User: Which surface of the abasic site processing protein YedK does this 88-residue minibinder cover?

Target: MCGRFAQSQTREDYLALLAEDIERDIPYDPEPIGRYNVAPGTKVLLLSERDEHLHLDPVFWGYAPGWWDKPPLINARVETAATSRMFKPLWQHGRAICFADGWFEWKKEGDKKQPFFIYRADGQPIFMAAIGSTPFERGDEAEGFLIVTAAADQGLVDIHDRRPLVLSPEAAREWMRQEISGKEASEIAASGCVPANQFSWHPVSRAVGNVKNQGAELIQPV

Starting binder: MSEIEEIAELLAKYAKDLDELIEEVEKIISEENEDDKFSDFQALVYNPDDFPEEYGLMASYAAFFTQKYADNAKEFLEELLKALEELR

This is the structural model for those sequences.
């Protein structure tokens, strides 16, 4: 399950991969985001379309609507989210992209649980499909966003049986379009998923387990 | 019911053997490095094969719980162990 990721590069490093077919209302900021151990319950820069512009907002990673009396949920399964009573409105109206350097998963190796950092082999960032409660700019601390997940494929299943739904840059742009239906979004999710053979992974320090650790060394091979 | 008791009940519900689960938690508590305890705990609760019907809920508890106990993994795990032992 995707519960940790790195978002360390500059905003332009991520945005440069996306089509420039609409205007962006994203203030210029050359400073690297610099997050190497992003955890649920924090505000995360999330990319979405509204009012014919792309926007980048800090959004709570989690979703707990007022009738939900348990901890916020952080993921939504691609297999059911479009028809789920809880997630269907978010699938229809709250599609967004969480861009990242890669994500972490823990694998059982003998008596130890070994974290791995998983990233695109070609060095490009990843664009994770997300759904969330709009409007994203309002800064709600209980009704934020969830990362969409899928069944792990090929070599990724050896690490964990779920993975984030990572879209190609082209599919990520289409995912965010306001005018598409929930059915069209499901088609994009199916056809736009980056297959496992385009990822690489390596073991990382077990220090990543503690959310207080945020150093760049956390994504380095050990 | 506390968050820790809810985690204990979910882990016990899907455990093959409660005594083995208790032993695994005891091994995690014995880790000298607090960060290692967090990594071992996360692998224990982030395995969806162990929680096929409640996977999203367990992931949420684990994610938010590790933030709450980031400075004191031993205290969290000892309370989890106590809750598991009460289910035996």
């Amino acid at each position: 399950m995707c519960g940790r990721f790195a978002q360390s590069q500059t905003r332009e490093d991520y945005l440069a991969l996306l089509a420039e077919d609409i205007e962006r209302d994203i203030p210029y900021d050359p400073e690297p985001i610099g997050r190497y151990n992003v955890a649920p319950g924090t505000k995360v820069l999330l990319l979405s379309e509204r009012d014919e512009h792309l926007h980048l907002d800090p959004v709570f990673w989690g979703y707990a609507p007022g009738w939900w009396d348990k901890p916020p949920l952080i993921n939504a399964r691609v297999e059911t989210a479009a028809t789920s009573r809880m997630f269907k409105p978010l699938w229809q109206h709250g599609r967004a992209i969480c861009f990242a350097d890669g994500w972490f998963e823990w694998k059982k190796e003998g008596d130890k649980k070994q974290p791995f950092f998983i990233y695109r082999a070609d060095g490009q960032p990843i664009f994770m499909a997300a759904i969330g409660s709009t409007p994203f700019e309002r800064g709600d601390e209980a009704e934020g966003f969830l990362i969409v997940t899928a069944a792990a494929d090929q070599g990724l299943v050896d690490i964990h049986d779920r993975r984030p739904l990572v879209l190609s840059p082209e599919a990520a742009r289409e995912w965010m379009r306001q005018e598409i239906s929930g059915k069209e979004a499901s088609e994009i999710a199916a056809s736009g998923c980056v297959p496992a053979n385009q990822f690489s992974w390596h073991p990382v320090s077990r220090a990543v387990g503690n959310v207080k650790n945020q150093g760049a060394e956390l994504i380095q091979p050990v | 019911m506390s968050e820790i008791e809810e985690i204990a009940e979910l882990l016990a519900k899907y455990a093959k053997d409660l005594d083995e689960l208790i032993e695994e938690v005891e091994k995690i508590i014995s880790e000298e490095n607090e960060d290692d305890k967090f990594s071992d705990f996360q692998a224990l609760v982030y395995n969806p094969d162990d929680f096929p019907e409640e996977y999203g809920l367990m992931a949420s508890y684990a994610a938010f719980f590790t933030q709450k106990y980031a400075d004191n993994a031993k205290e969290f795990l000892e309370e989890l162990l106590k809750a598991l032992e009460e289910l035996r």

Reply: Mainly through its third and fourth helices, it covers a loop-rich surface that includes YedK's Met1, Pro40, the stretch from Lys70 to Ile74, Trp106, Lys113, and the stretch from Arg206 to Asn213. All structures and binding outcomes here are computed predictions, not measurements.

User: In the first trial, does Asp40Gln retain, exceed or fall short of the starting binder's predicted binding?

Reply: It falls short and is dropped. Asp40, in binder helix 3, forms a salt bridge with target Arg206. Glutamine keeps a hydrogen bond to the backbone of target Lys113 but lacks the charge, which probably explains the loss.

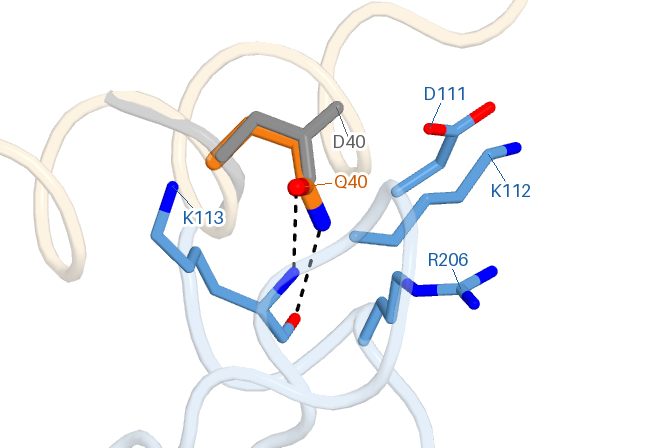
Asp40Gln, with the old side chain gray, the new one orange, and target residues including Lys113 and Arg206 blue. Throughout, dashed lines are the polar contacts of just the one model drawn; the text follows the consensus of the predictions, so the two can differ.

User: Is the target predicted to be held more firmly with Asp36Pro?

Reply: No, far less firmly. Binder Asp36 also pairs with target Arg206. The variant cannot be placed reliably, but proline removes the charge and may disturb helix 3.

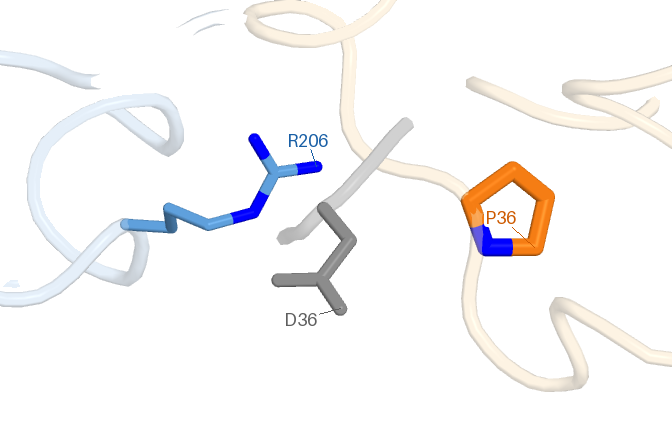
Asp36Pro overlaid on the earlier pose, beside target Arg206.

User: Does Tyr46Ser+Phe64Tyr improve predicted binding?

Reply: Yes, and both changes carry forward. Ser46 keeps the hydrogen bond from its backbone to target His160. In helix 4, Tyr64 rests against target Pro71, whereas phenylalanine lay against a patch including Pro40, Phe60 and Ile74. Binder Glu31 also gains a salt bridge to target Arg206. Neither change can be credited alone.

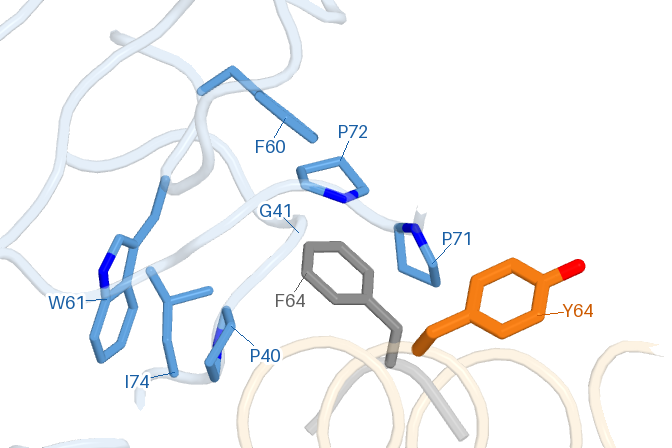
Phe64Tyr among target residues including Pro40, Pro71 and Ile74.

User: Does Phe38Tyr+Ser46Lys make the best design so far less effective at binding?

Reply: Yes, far less effective in the prediction. Tyr38 touches target Gly209 and Asn210 as phenylalanine did, but Lys46 loses the bond to target His160. Lysine may be unwelcome on this largely basic surface, though either change could be responsible.

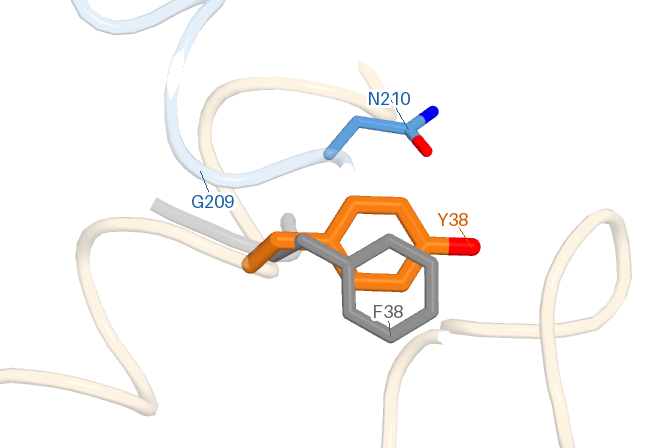
Phe38Tyr beside target Gly209 and Asn210.

User: Does Asp35Arg match, exceed or fall short of the best design so far?

Reply: Its predicted binding falls far short. Asp35, in helix 3, hydrogen-bonds to target Asn210 and Asn213. No dependable pose emerges with arginine, whose long, positive side chain presumably cannot replace a short hydrogen-bond acceptor.

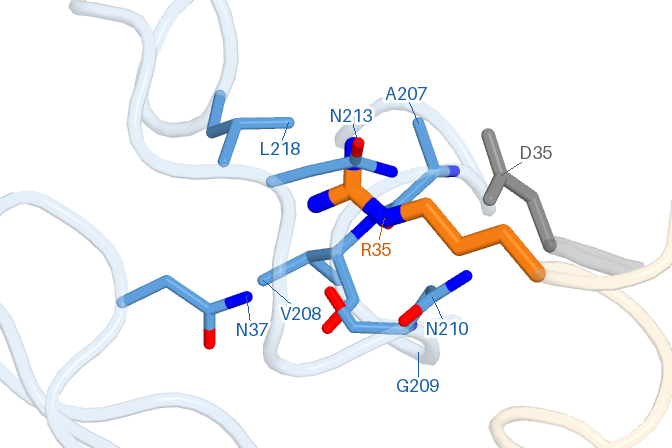
Asp35Arg overlaid on the earlier pose, near target Ala207, Asn210 and Asn213.

User: I'm curious whether Phe38Leu leaves the target more firmly bound.

Reply: Yes, the modelled grip is firmer, and Leu38 is kept. The ring lay against target Gly209 and Asn210, and leucine still meets Asn210. A smaller hydrophobic group may fit this turn more comfortably, but the contacts offer no clear explanation.

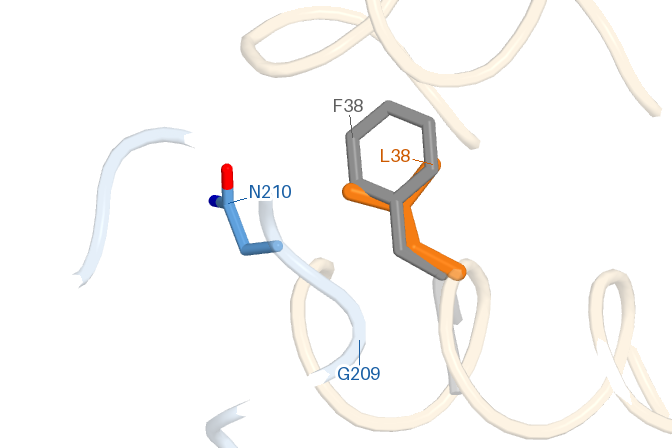
Phe38Leu beside target Gly209 and Asn210.

User: Does the binder bind better with Tyr61His?

Reply: No, it is predicted to bind worse. Either ring at this helix 4 position touches target Pro71, but with histidine, binder Tyr64 loses its own contact there. The larger ring may help organize the packing around that proline.

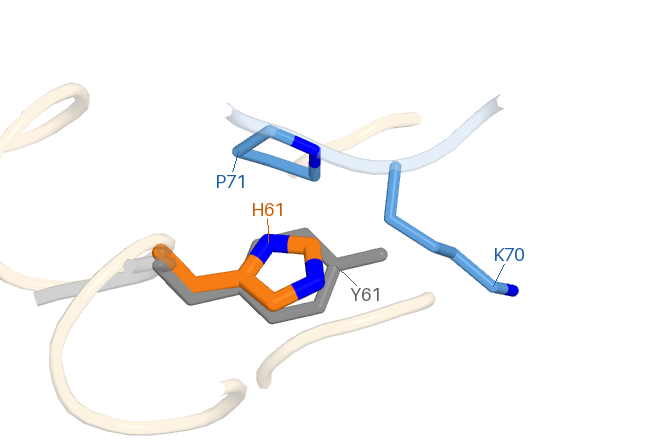
Tyr61His beside target Lys70 and Pro71.

User: Does Asp71Gln render the binder less effective?

Reply: Yes, computed binding is much weaker. Asp71, in the loop after helix 4, forms a salt bridge with target Lys212. Neutral glutamine only grazes that lysine, suggesting that the charge matters.

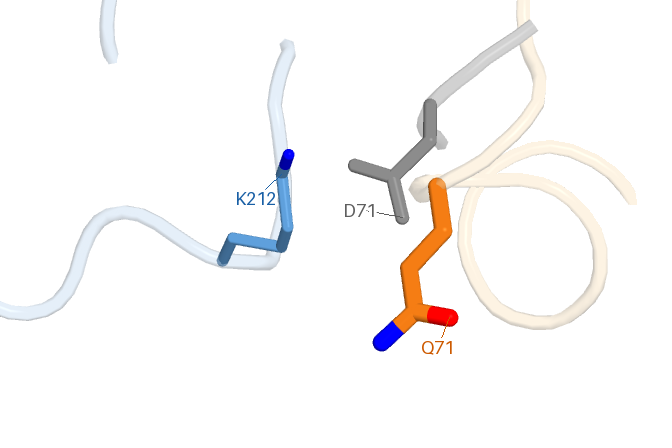
Asp71Gln beside target Lys212.

User: Does Gly56Glu retain, exceed or fall short of the binding of the best design so far?

Reply: It exceeds it in the prediction and carries forward. Glycine, in helix 4, merely brushes target Leu73. Glutamate reaches target Asn75 and forms a salt bridge with Arg77, apparently making use of a charge that glycine could not reach.

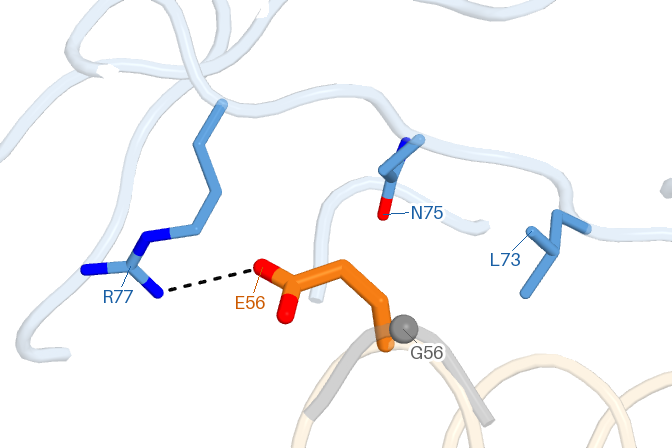
Gly56Glu with target Leu73, Asn75 and Arg77.

User: Would Glu56Tyr+Gln67Glu hold the target more firmly?

Reply: No, less firmly, as modelled. Tyr56 hydrogen-bonds to target Thr149 and Arg162 but gives up the Arg77 salt bridge. Glu67 loses glutamine's bond to the backbone of target Pro40, probably because a carboxylate has no hydrogen to donate. Either loss could account for the result.

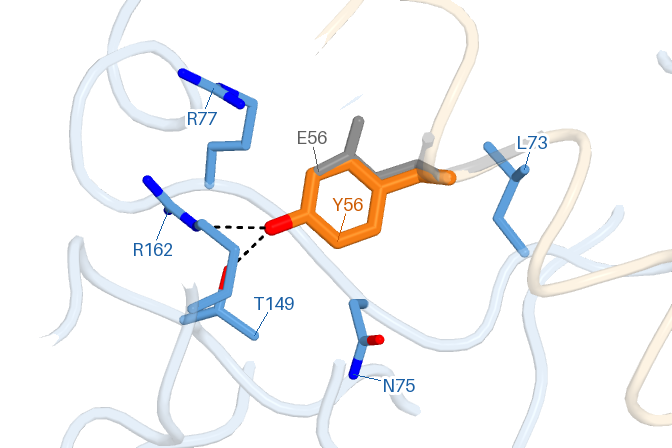
Glu56Tyr with target Asn75, Arg77, Thr149 and Arg162.

User: Is binding better with Ala59Ser?

Reply: No, it is predicted to be about the same, so alanine stays. Ala59, in helix 4, touches target Met1 and Ile74, while serine keeps only Met1. Binder Glu56 also slips off target Asn75, apparently at little cost.

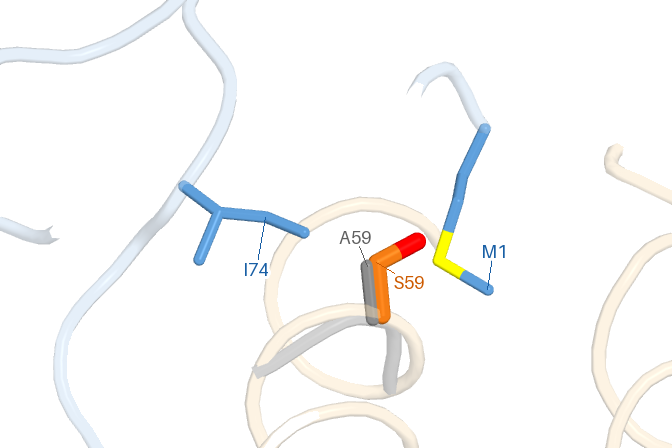
Ala59Ser beside target Met1 and Ile74.

User: Does Tyr61Phe+Ala70Glu make the binder less effective?

Reply: Yes, predicted binding drops sharply. Phe61 still meets target Pro71 and adds Lys70. Glu70 stays against target Lys212 but loses alanine's backbone hydrogen bond to Asn210. The binder's loop may shift, although the missing hydroxyl at position 61 could also matter.

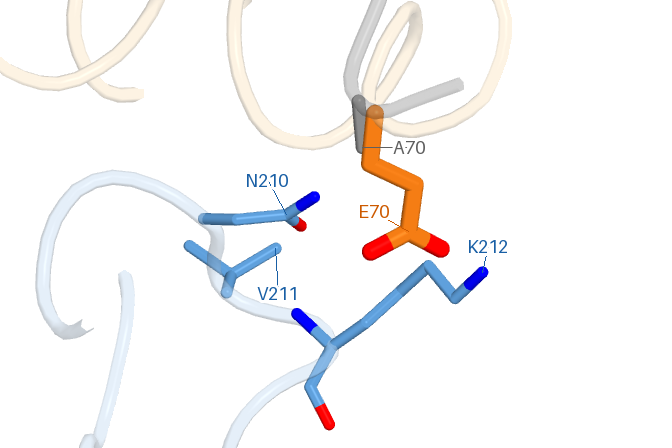
Ala70Glu near target Asn210, Val211 and Lys212.

User: With Glu56 now in the binder, does Asp71Gln match, exceed or fall short of the best design so far?

Reply: It again falls far short in predicted binding. This time no trustworthy pose emerges, consistent with the salt bridge to target Lys212 still being needed.

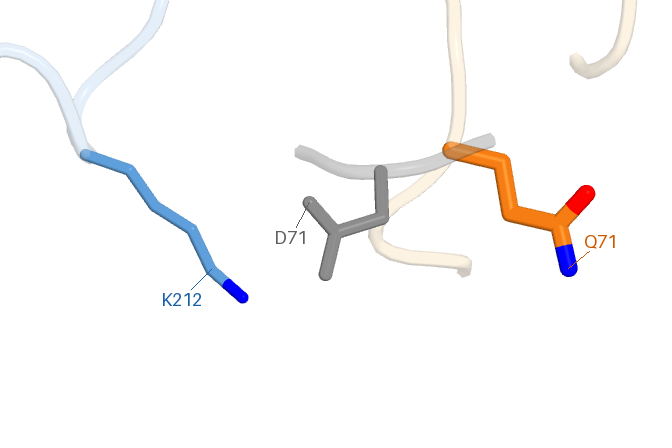
Asp71Gln overlaid on the earlier pose, beside target Lys212.

User: Does Asp35Gly+Glu56Gly leave the target more firmly bound?

Reply: No, the expected hold is far weaker, and the binder's placement is uncertain. The changes remove the side chains that engage target Asn210, Asn213 and Arg77, and glycine may loosen both helices. Position 56 held glycine in earlier designs that docked, which casts suspicion on losing Asp35 without isolating it.

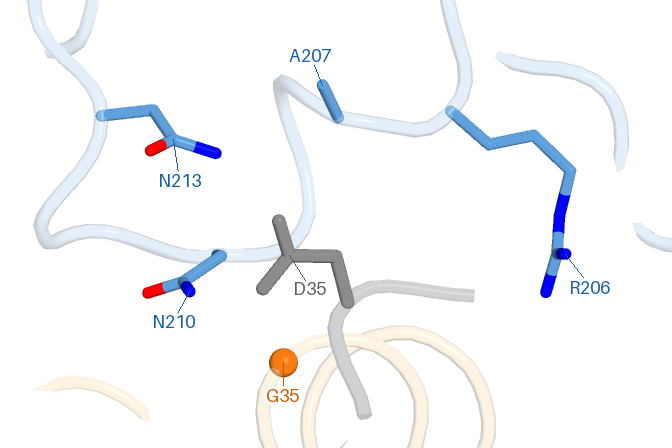
Asp35Gly near target Arg206, Asn210 and Asn213.

User: Does the binder do better with Ala63Val?

Reply: No, its predicted binding is far worse. Ala63, in helix 4, fits against target Pro40 and Ile74. Valine keeps only Pro40, while binder Ala59 loses target Ile74 and binder Glu56 loses target Asn75. The branched side chain probably pushes the helix away from a close fit.

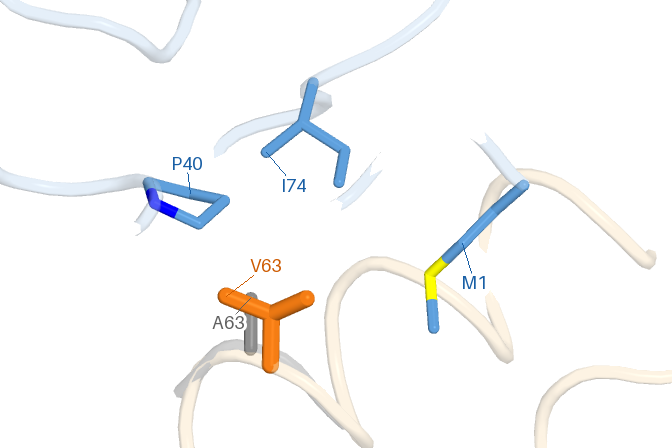
Ala63Val with target Met1, Pro40 and Ile74.

User: Is the binder less effective with Asp36Pro+Tyr55Thr?

Reply: Yes, far less in the prediction, and it docks differently. Pro36 makes no lasting contact, forfeiting the salt bridge to target Arg206. Tyr55, in helix 4, packed against target Met1 and Arg162 and bonded to the Met1 backbone, whereas the short threonine only skims Met1 and Lys113. Proline was already damaging alone, so threonine's share is unclear.

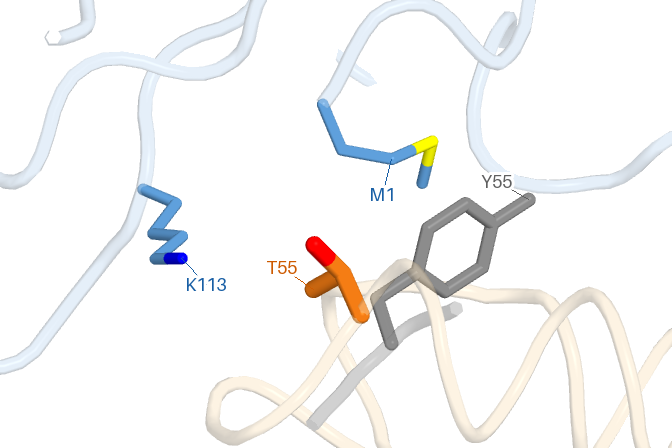
Tyr55Thr near target Met1 and Lys113, with the old binder overlaid on the new pose.

User: Does Asp36Val retain, exceed or fall short of the binding of the best design so far?

Reply: It is predicted to fall far short, with no reliable pose. Both valine and proline fare badly here, which points to the lost pairing with target Arg206, though neither is an ideal helix residue.

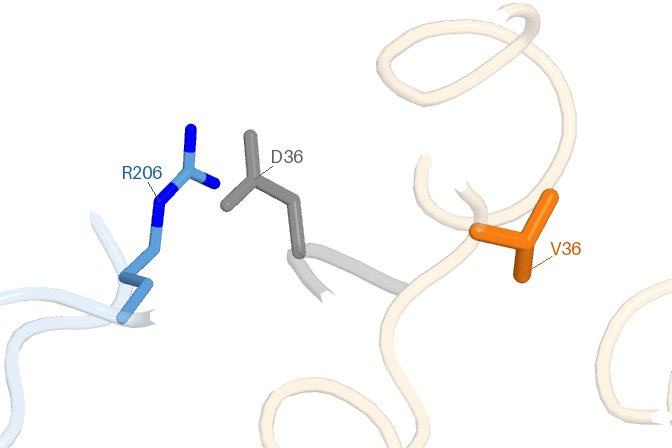
Asp36Val overlaid on the earlier pose, beside target Arg206.

User: Which design comes out best overall?

Reply: The one carrying Phe38Leu+Tyr46Ser+Gly56Glu+Phe64Tyr. Its predicted binding is far better than the starting binder's, and its interface is modelled with confidence.

Final binder: MSEIEEIAELLAKYAKDLDELIEEVEKIISEENEDDKLSDFQALVSNPDDFPEEYELMASYAAYFTQKYADNAKEFLEELLKALEELR

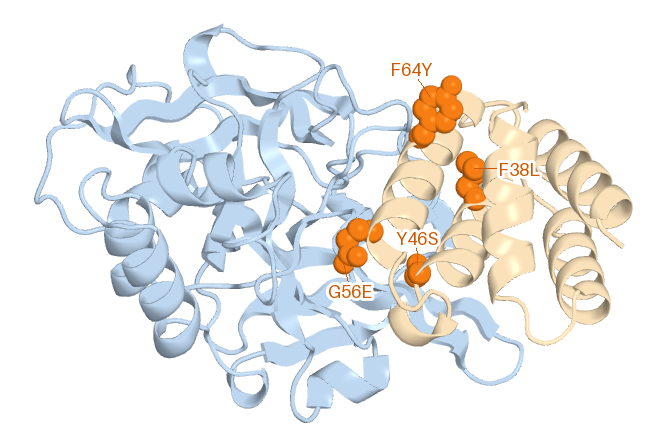
The final complex, with the target pale blue, the binder pale orange, and side chains that differ from the start as orange spheres.

User: What does this target want from a binder?

Reply: The predictions favor acidic binder residues facing the target's basic ones: Asp36 and Asp40 at Arg206, Glu56 at Arg77, and Asp71 at Lys212. They also favor binder Asp35 as a short hydrogen-bond acceptor for target Asn210 and Asn213.

Between these anchors, they prefer leucine over phenylalanine at binder position 38, a small alanine at 63 against target Pro40 and Ile74, and tyrosine over histidine at 61 against target Pro71. Binder position 59 accepts alanine or serine. The binder's Ser46 and Tyr64 are favored as a pair, and the case for keeping its Tyr55, Gln67 and Ala70 rests on their contacts and on combined changes.

The predictions argue against neutralizing or reversing the acidic anchors, putting proline or valine at binder position 36, and adding branched bulk at 63.